Researcher: The target is the ACT-like domain of a plant bHLH transcription factor: MKEEESVGASASCNSSVADVQVKISGSNVIVRVISHKIVGQVSKIITVFERLSFEVLHLNISSMEDTVLYQFVVKIGLECQLSLEELAVGVQQTFCDQKMLTSTG

The starting minibinder is: LNLSAKDDKEDIKELVKSRKYLLSNTGQISLNVQEEDGVVYSMFFQRKKDGTFNISFSAPNSGISISAVVSQEELDKVFEAFEKLLQ

Backbone model:
């Protein structure tokens, strides 16, 4: 009963530019992002949440020298078909020049 | 009150960019700037149900602690001041 049943409750997508962790908490998703500071990055990440119809409830920005931690608490709007891994990848892709939506062709 | 953010222009830019979400979508936003010895300064903005905002600014090493409830117009002036610091 308390075995490894909750493996899908969180996911990570880490790269040289950012570490992204996502976790379900009830009807909310907690998204943690650790990266070097990039101006405008918060807006790019929020755009991903808006496309998913997630409502951003809380944003915490914790800055230490040239490193920043973003922690978002978002409310899941409709029944989400995206996996936590796909969400983490989607957030990670906001750190790239290419847009993940243009690659679906 | 000394909220000079010379080396933290990037942090202030993120805060300024985030304000439209605070005014329309985000219920609260905080910025915490830290060093090994703890918090250098922090800022907190929270939209209340009545359309006013709780705000606070803290710089413990400088002895600064400010809290207020402000109107939308007053909040806009705060962010205008931040924009001037970025110029």
């Amino acid at each position: 009963m308390k075995e490894e049943e909750s493996v899908g409750a969180s996911a990570s997508c880490n790269s040289s530019v950012a570490d992204v962790q996502v976790k379900i908490s009830g009807s909310n998703v907690i998204v943690r992002v650790i990266s070097h500071k990039i101006v405008g990055q918060v807006s790019k990440i929020i755009t991903v949440f808006e496309r998913l119809s997630f409502e951003v409830l809380h944003l915490n920005i914790s800055s230490m020298e040239d490193t920043v931690l973003y922690q978002f608490v978002v409310k899941i709007g409709l029944e989400c078909q995206l996996s936590l891994e796909e969400l983490a990848v989607g957030v990670q892709q906001t750190f790239c020049d290419q847009k993940m939506l243009t690659s679906t062709g | 009150l000394n909220l000079s953010a010379k080396d933290d222009k990037e942090d202030i830019k993120e805060l300024v960019k985030s304000r439209k979400y605070l005014l329309s979508n985000t219920g609260q936003i905080s910025l915490n700037v830290q060093e090994e010895d703890g918090v250098v300064y922090s800022m907190f903005f929270q939209r209340k149900k009545d359309g006013t905002f709780n705000i606070s600014f803290s710089a413990p090493n400088s002895g600064i602690s400010i809290s207020a409830v402000v109107s939308q117009e007053e909040l806009d002036k705060v962010f205008e001041a931040f924009e001037k610091l970025l110029q």

Where do they meet?

Modeller: The binder's first strand pairs with the target strand running from Leu59 to Ser63. Its first helix lies against the target's Lys37 to Gly40 loop and the helix that follows. All structures and outcomes here are computed estimates of the interface, unsupported by experiment.

Researcher: What does D11N/Q34I do in the first round?

Modeller: It is predicted to be deleterious. On the binder helix, Asp11 has a salt bridge to target Lys37 and a hydrogen bond to Ser63, whereas uncharged Asn11 only grazes them. Ile34 keeps the strand's backbone bond to target Ser63, so the lost charge is the likelier cause.

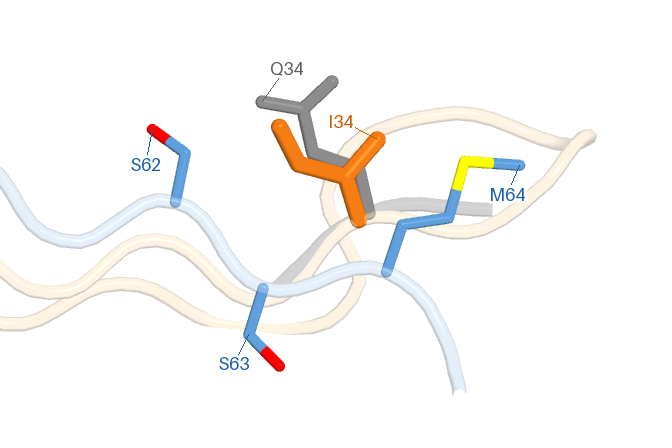
Q34I beside target Ser62, Ser63 and Met64, with the old side chain gray, the new one orange and target residues blue. Each close-up shows one of several predicted models, with close polar atoms joined by dashes; the discussion ignores those that don't recur across predictions.

Researcher: Back on the starting design, what about E14L/Q28I?

Modeller: This pair is predicted to be strongly deleterious. Binder Glu14 originally hydrogen-bonds to the backbone of target Gly40 and Gln41, and Gln28 to target His58. The variant cannot be placed reliably, and either replacement could be responsible.

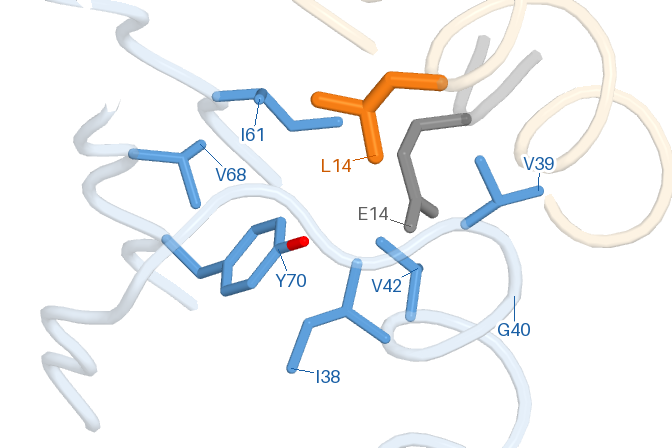
E14L near target Val39, Gly40 and Val42.

Researcher: And E14L alone?

Modeller: It too is predicted to be strongly deleterious, again with no dependable pose. A carboxylate probably suits the exposed backbone where the target helix begins, and leucine's side chain cannot hydrogen-bond there.

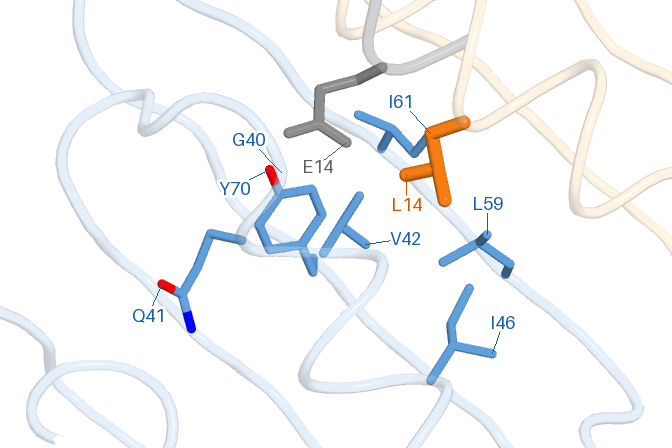
E14L near target Gly40, Gln41 and Tyr70.

Researcher: How does Q28I/Q34I fare?

Modeller: It is predicted to be beneficial, and both replacements enter the best design so far. Ile28 gives up glutamine's hydrogen bond to target His58 but still rests against it, and its backbone now pairs with Leu57 as well as Leu59. Ile34 stays paired with target Ser63. Isoleucine's preference for strands may steady both ends, though neither replacement is isolated.

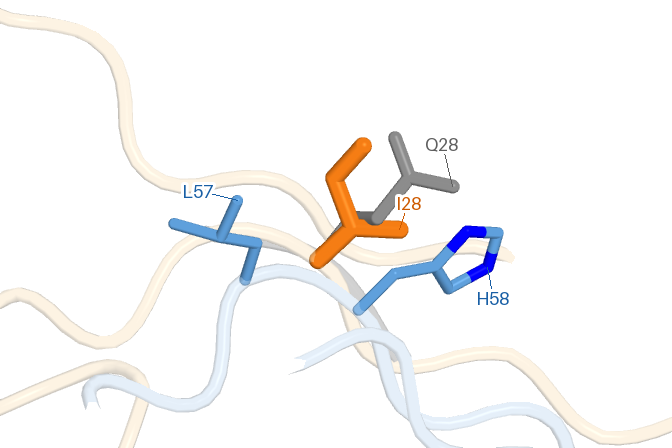
Q28I beside target Leu57 and His58.

Researcher: Building on that, D11K/S30T?

Modeller: That is predicted to be strongly deleterious, leaving the binder's placement uncertain. Lys11 would put a positive charge by target Lys37, where aspartate forms a salt bridge. Repulsion is plausible, but changing binder Ser30, which hydrogen-bonds to target Asn60, may contribute.

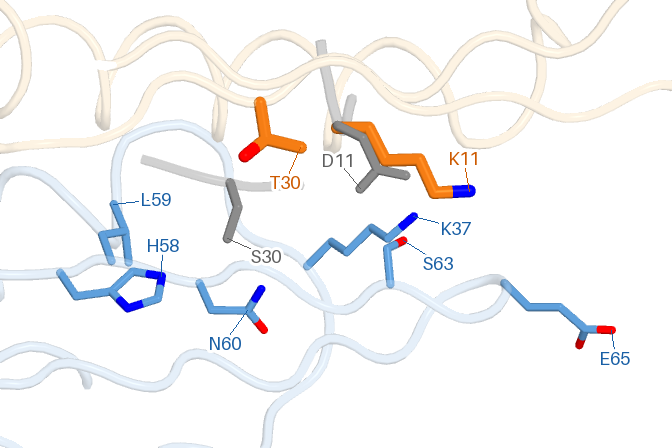
D11K/S30T overlaid on the earlier pose, near target Lys37, Asn60 and Ser63.

Researcher: What about K20R?

Modeller: It is predicted to be strongly deleterious. Neither residue at this helix position holds a steady target contact, and binder Ile34 gains packing against target Met64, so the contacts don't explain the result.

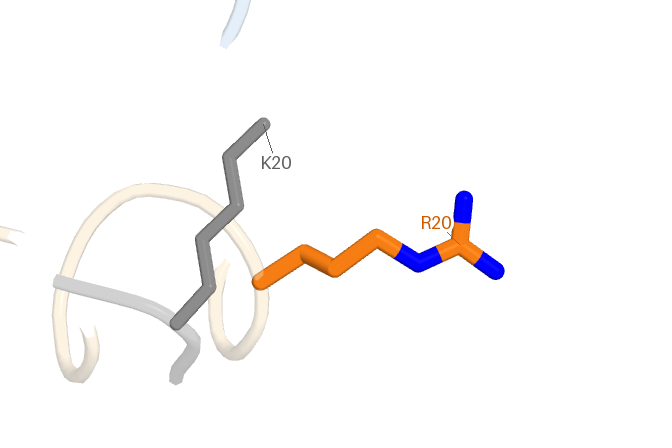
K20R, with no target residue near enough to draw.

Researcher: And L31Y/N32A?

Modeller: The combination is predicted to be strongly deleterious, and no reliable complex emerges. In the middle of the binder strand, Leu31 sits against target Ile61, while Asn32 pairs with the backbone of Ile61 and Ser63. Tyrosine's bulk or alanine's weak strand preference might disturb this.

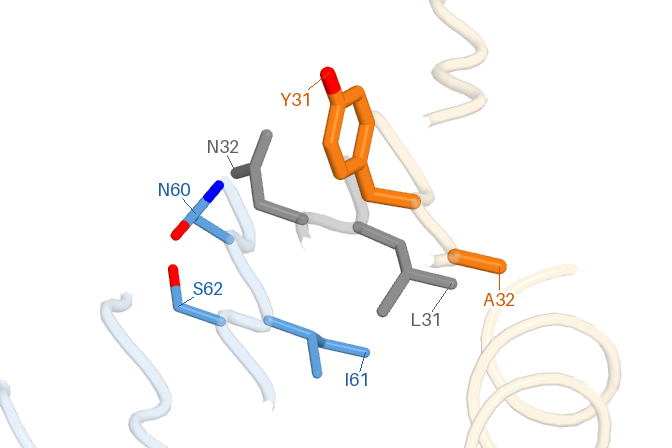
L31Y/N32A overlaid on the earlier pose, near target Asn60, Ile61 and Ser62.

Researcher: What happens with I28Q/I34E?

Modeller: It is predicted to be strongly deleterious. Both positions keep their backbone bonds, and Gln28 regains its hydrogen bond to target His58. The contacts offer little explanation, though losing two strand-favoring residues may matter.

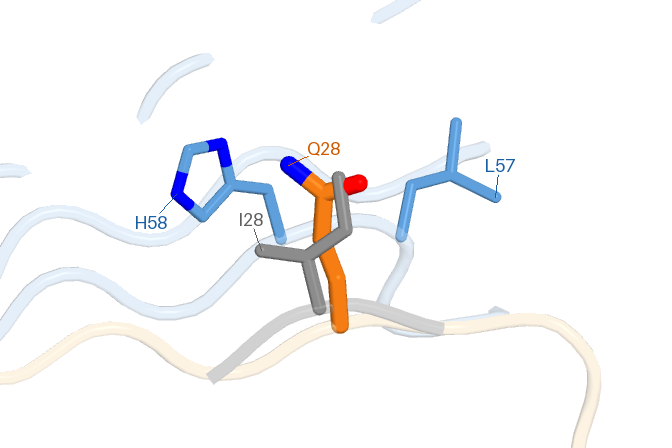
I28Q beside target Leu57 and His58.

Researcher: And I29Q?

Modeller: This round is also predicted to be strongly deleterious. Binder Ile29 only brushes target Leu59, yet glutamine leaves no trustworthy pose. The position may need a hydrophobic side chain to support the strand.

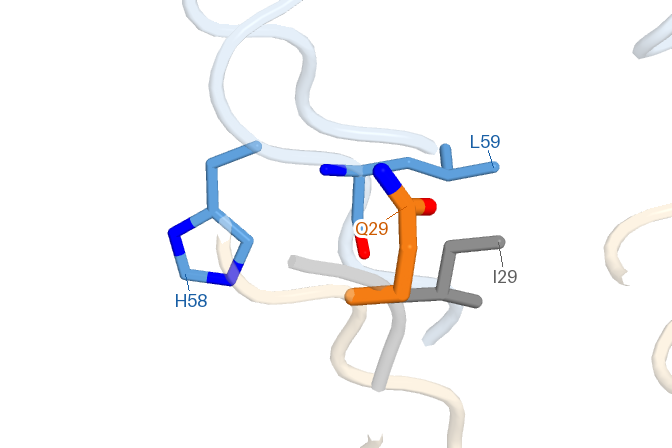
I29Q overlaid on the earlier pose, near target His58 and Leu59.

Researcher: What does Y21V do on the helix?

Modeller: It is predicted to be beneficial and is carried forward. Tyr21 lies against target Ile46, whereas Val21 meets Val56 and Leu59. The smaller side chain seems to let the helix settle: binder Glu14 gains a hydrogen bond to target Tyr70, while binder Ser18 and Lys20 reach target Val42 and Ile46, respectively.

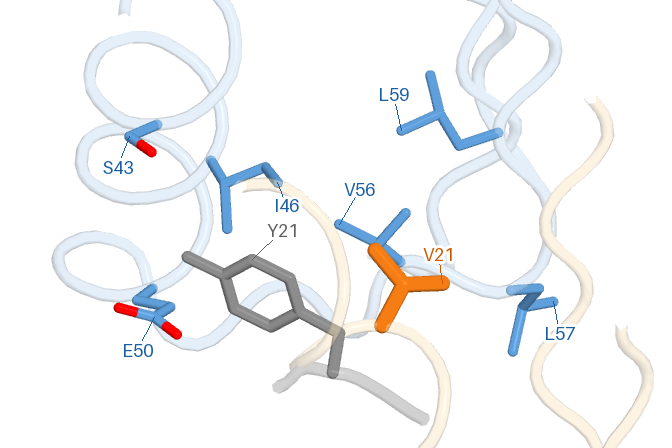
Y21V among target Ile46, Val56 and Leu59.

Researcher: How about E10Q/D11T?

Modeller: Together they are predicted to be deleterious. Glu10 only skims target Lys37, and Gln10 gains packing against Val39. Thr11 hydrogen-bonds to target Lys37 and Ser63 but lacks aspartate's salt bridge, a loss that may outweigh the added contacts.

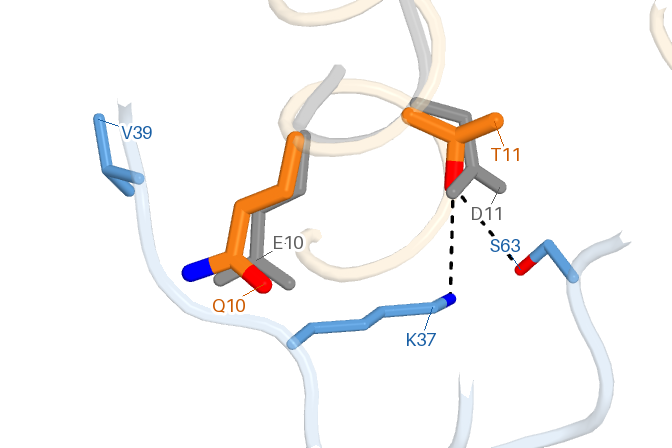
E10Q/D11T near target Lys37, Val39 and Ser63.

Researcher: And I28Q/V33P?

Modeller: That pair is predicted to be strongly deleterious. Contacts at both positions are unchanged, but binder Asn32 loses a hydrogen bond to target Asn60. Proline, lacking a backbone NH, could distort the strand, although its effect cannot be separated from losing Ile28.

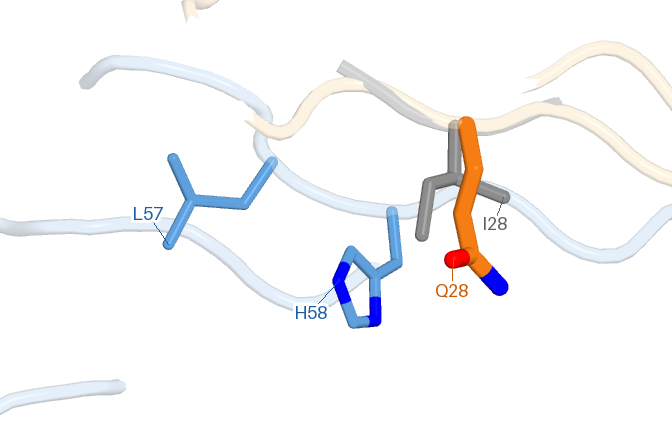
I28Q beside target Leu57 and His58.

Researcher: What about K20R/I29L?

Modeller: It is predicted to be beneficial, and both join the best design so far. Arg20 keeps lysine's packing against target Ile46 and salt bridge to Glu50, adding hydrogen bonds to Ser43 and Thr47. Leu29 meets target Leu59 more fully than isoleucine does. Given the earlier K20R result, arginine may depend on Val21 bringing it within reach, or Leu29 may supply the gain.

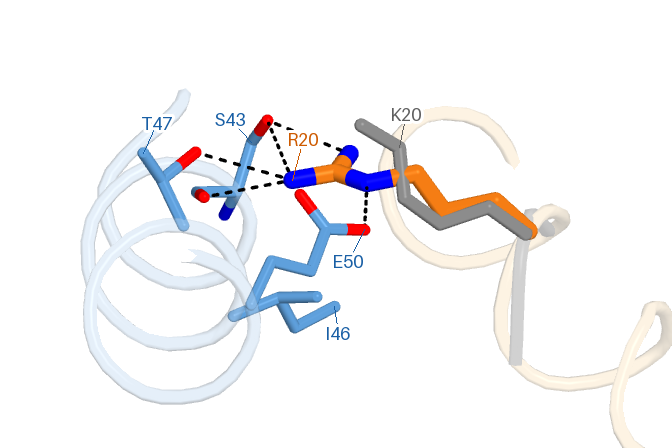
K20R beside target Ser43, Ile46, Thr47 and Glu50.

Researcher: From there, V21T?

Modeller: The replacement is predicted to be strongly deleterious. Threonine keeps valine's contact with target Val56 but loses Leu59, and binder Glu14 loses its bond to target Tyr70. The two side chains are similar in size, so the hydroxyl probably suits this hydrophobic patch poorly.

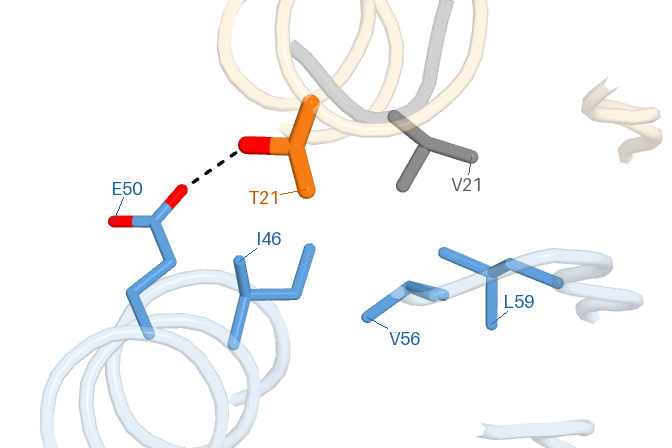
V21T among target Ile46, Val56 and Leu59.

Researcher: How does R20N/L31Y fare?

Modeller: It is predicted to be strongly deleterious. Short, uncharged Asn20 loses all of arginine's contacts with the target helix, while Tyr31 touches target Ile61 as leucine does. That suggests position 20, but tyrosine also appears in an earlier unfavorable pair.

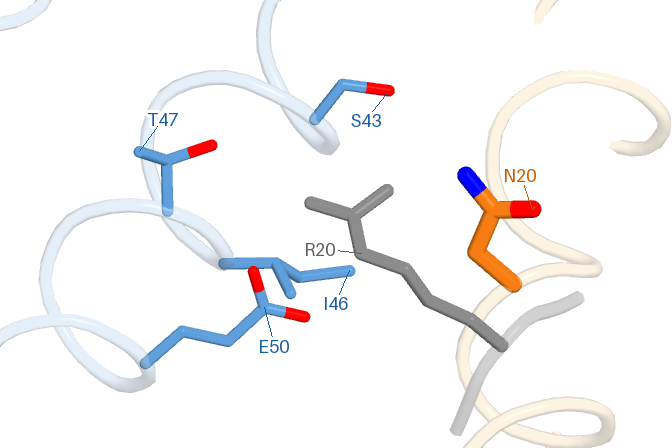
R20N near target Ser43, Ile46, Thr47 and Glu50.

Researcher: And G27W/E35Y, in the loops flanking the binder strand?

Modeller: These are predicted to be strongly deleterious, with no credible placement on the target. Gly27 hardly reaches target Leu57, and Glu35 has no lasting contact. Large aromatics might crowd or reshape the loops.

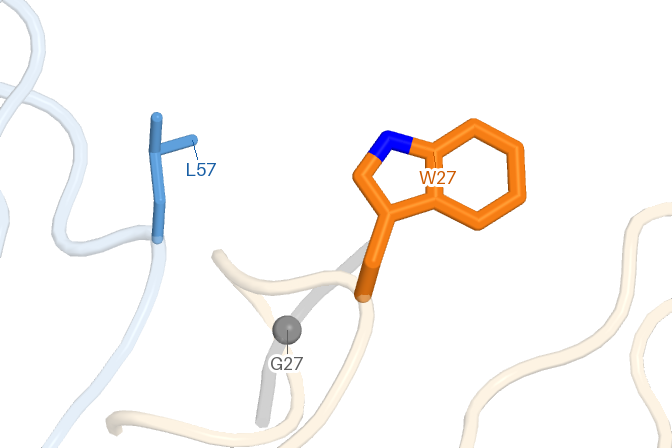
G27W overlaid on the earlier pose, near target Leu57.

Researcher: What does S30I do?

Modeller: It is predicted to be neutral, so Ser30 stays. Isoleucine preserves the backbone bonds to target Leu59 and Ile61 and exchanges a hydrogen bond to Asn60 for packing. Binder Asn32 gains bonds to target Asn60 and Ser62, perhaps compensating.

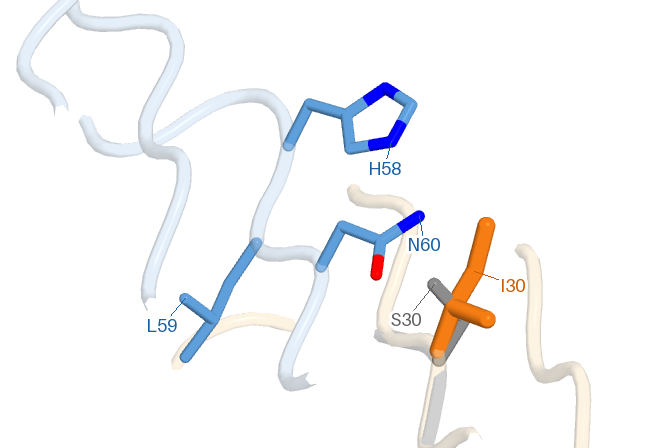
S30I beside target His58, Leu59 and Asn60.

Researcher: And G27L?

Modeller: That is predicted to be strongly deleterious. Leu27 forms a backbone bond to target Leu57 that glycine lacks, but binder Arg20 loses a hydrogen bond to target Ser43 and its packing against Ile46 and Glu50. Glycine may permit a turn that lets helix and strand engage together.

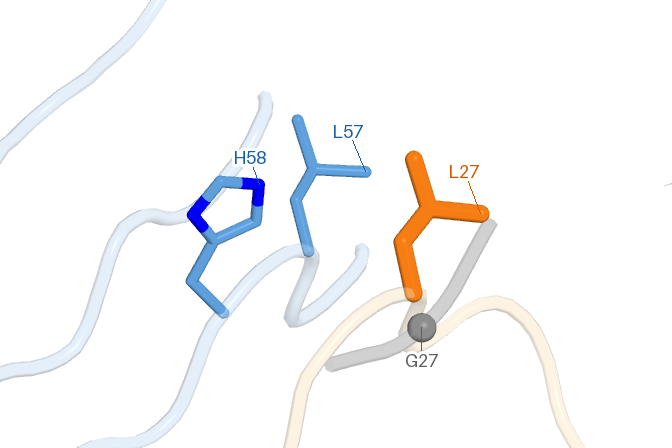
G27L beside target Leu57 and His58.

Researcher: Which design is best overall?

Modeller: The one carrying K20R/Y21V/Q28I/I29L/Q34I, whose interface is confidently modelled and predicted to be far better than the starting one: LNLSAKDDKEDIKELVKSRRVLLSNTGILSLNVIEEDGVVYSMFFQRKKDGTFNISFSAPNSGISISAVVSQEELDKVFEAFEKLLQ

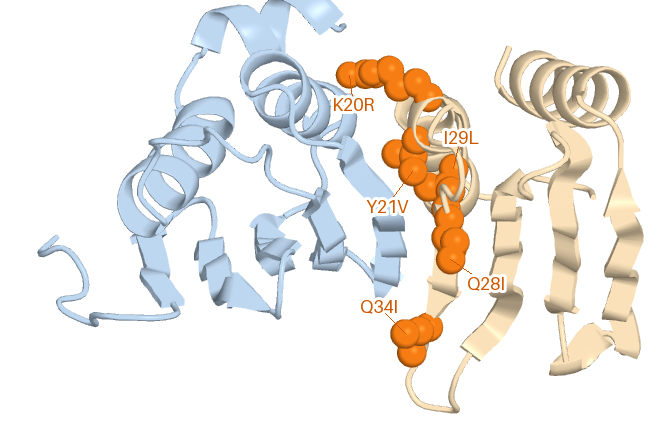
The final complex, with the target pale blue, the binder pale orange and the replaced side chains as orange spheres.

Researcher: So what does this target want from a binder?

Modeller: The predictions favor a strand whose positions 28, 30, 32 and 34 pair with the target backbone from Leu57 to Ser63. Isoleucines at 28 and 34 are favored together, leucines at 29 and 31 cover target Leu59 and Ile61, and position 30 accepts serine or isoleucine.

On the binder helix, they favor acidic Asp11 facing target Lys37, Glu14 reaching target Gly40 and Tyr70, and small, nonpolar Val21 against target Val56 and Leu59. Arg20 spans target Ser43 to Glu50, but is favored only in the company of Val21 and Leu29.

They argue against leucine at 14, polar replacements at 21 or 29, and bulk in place of Gly27. Removing the charge at 11, or introducing tyrosine at 31 or proline at 33, also looks unfavorable, though that evidence comes only from paired replacements.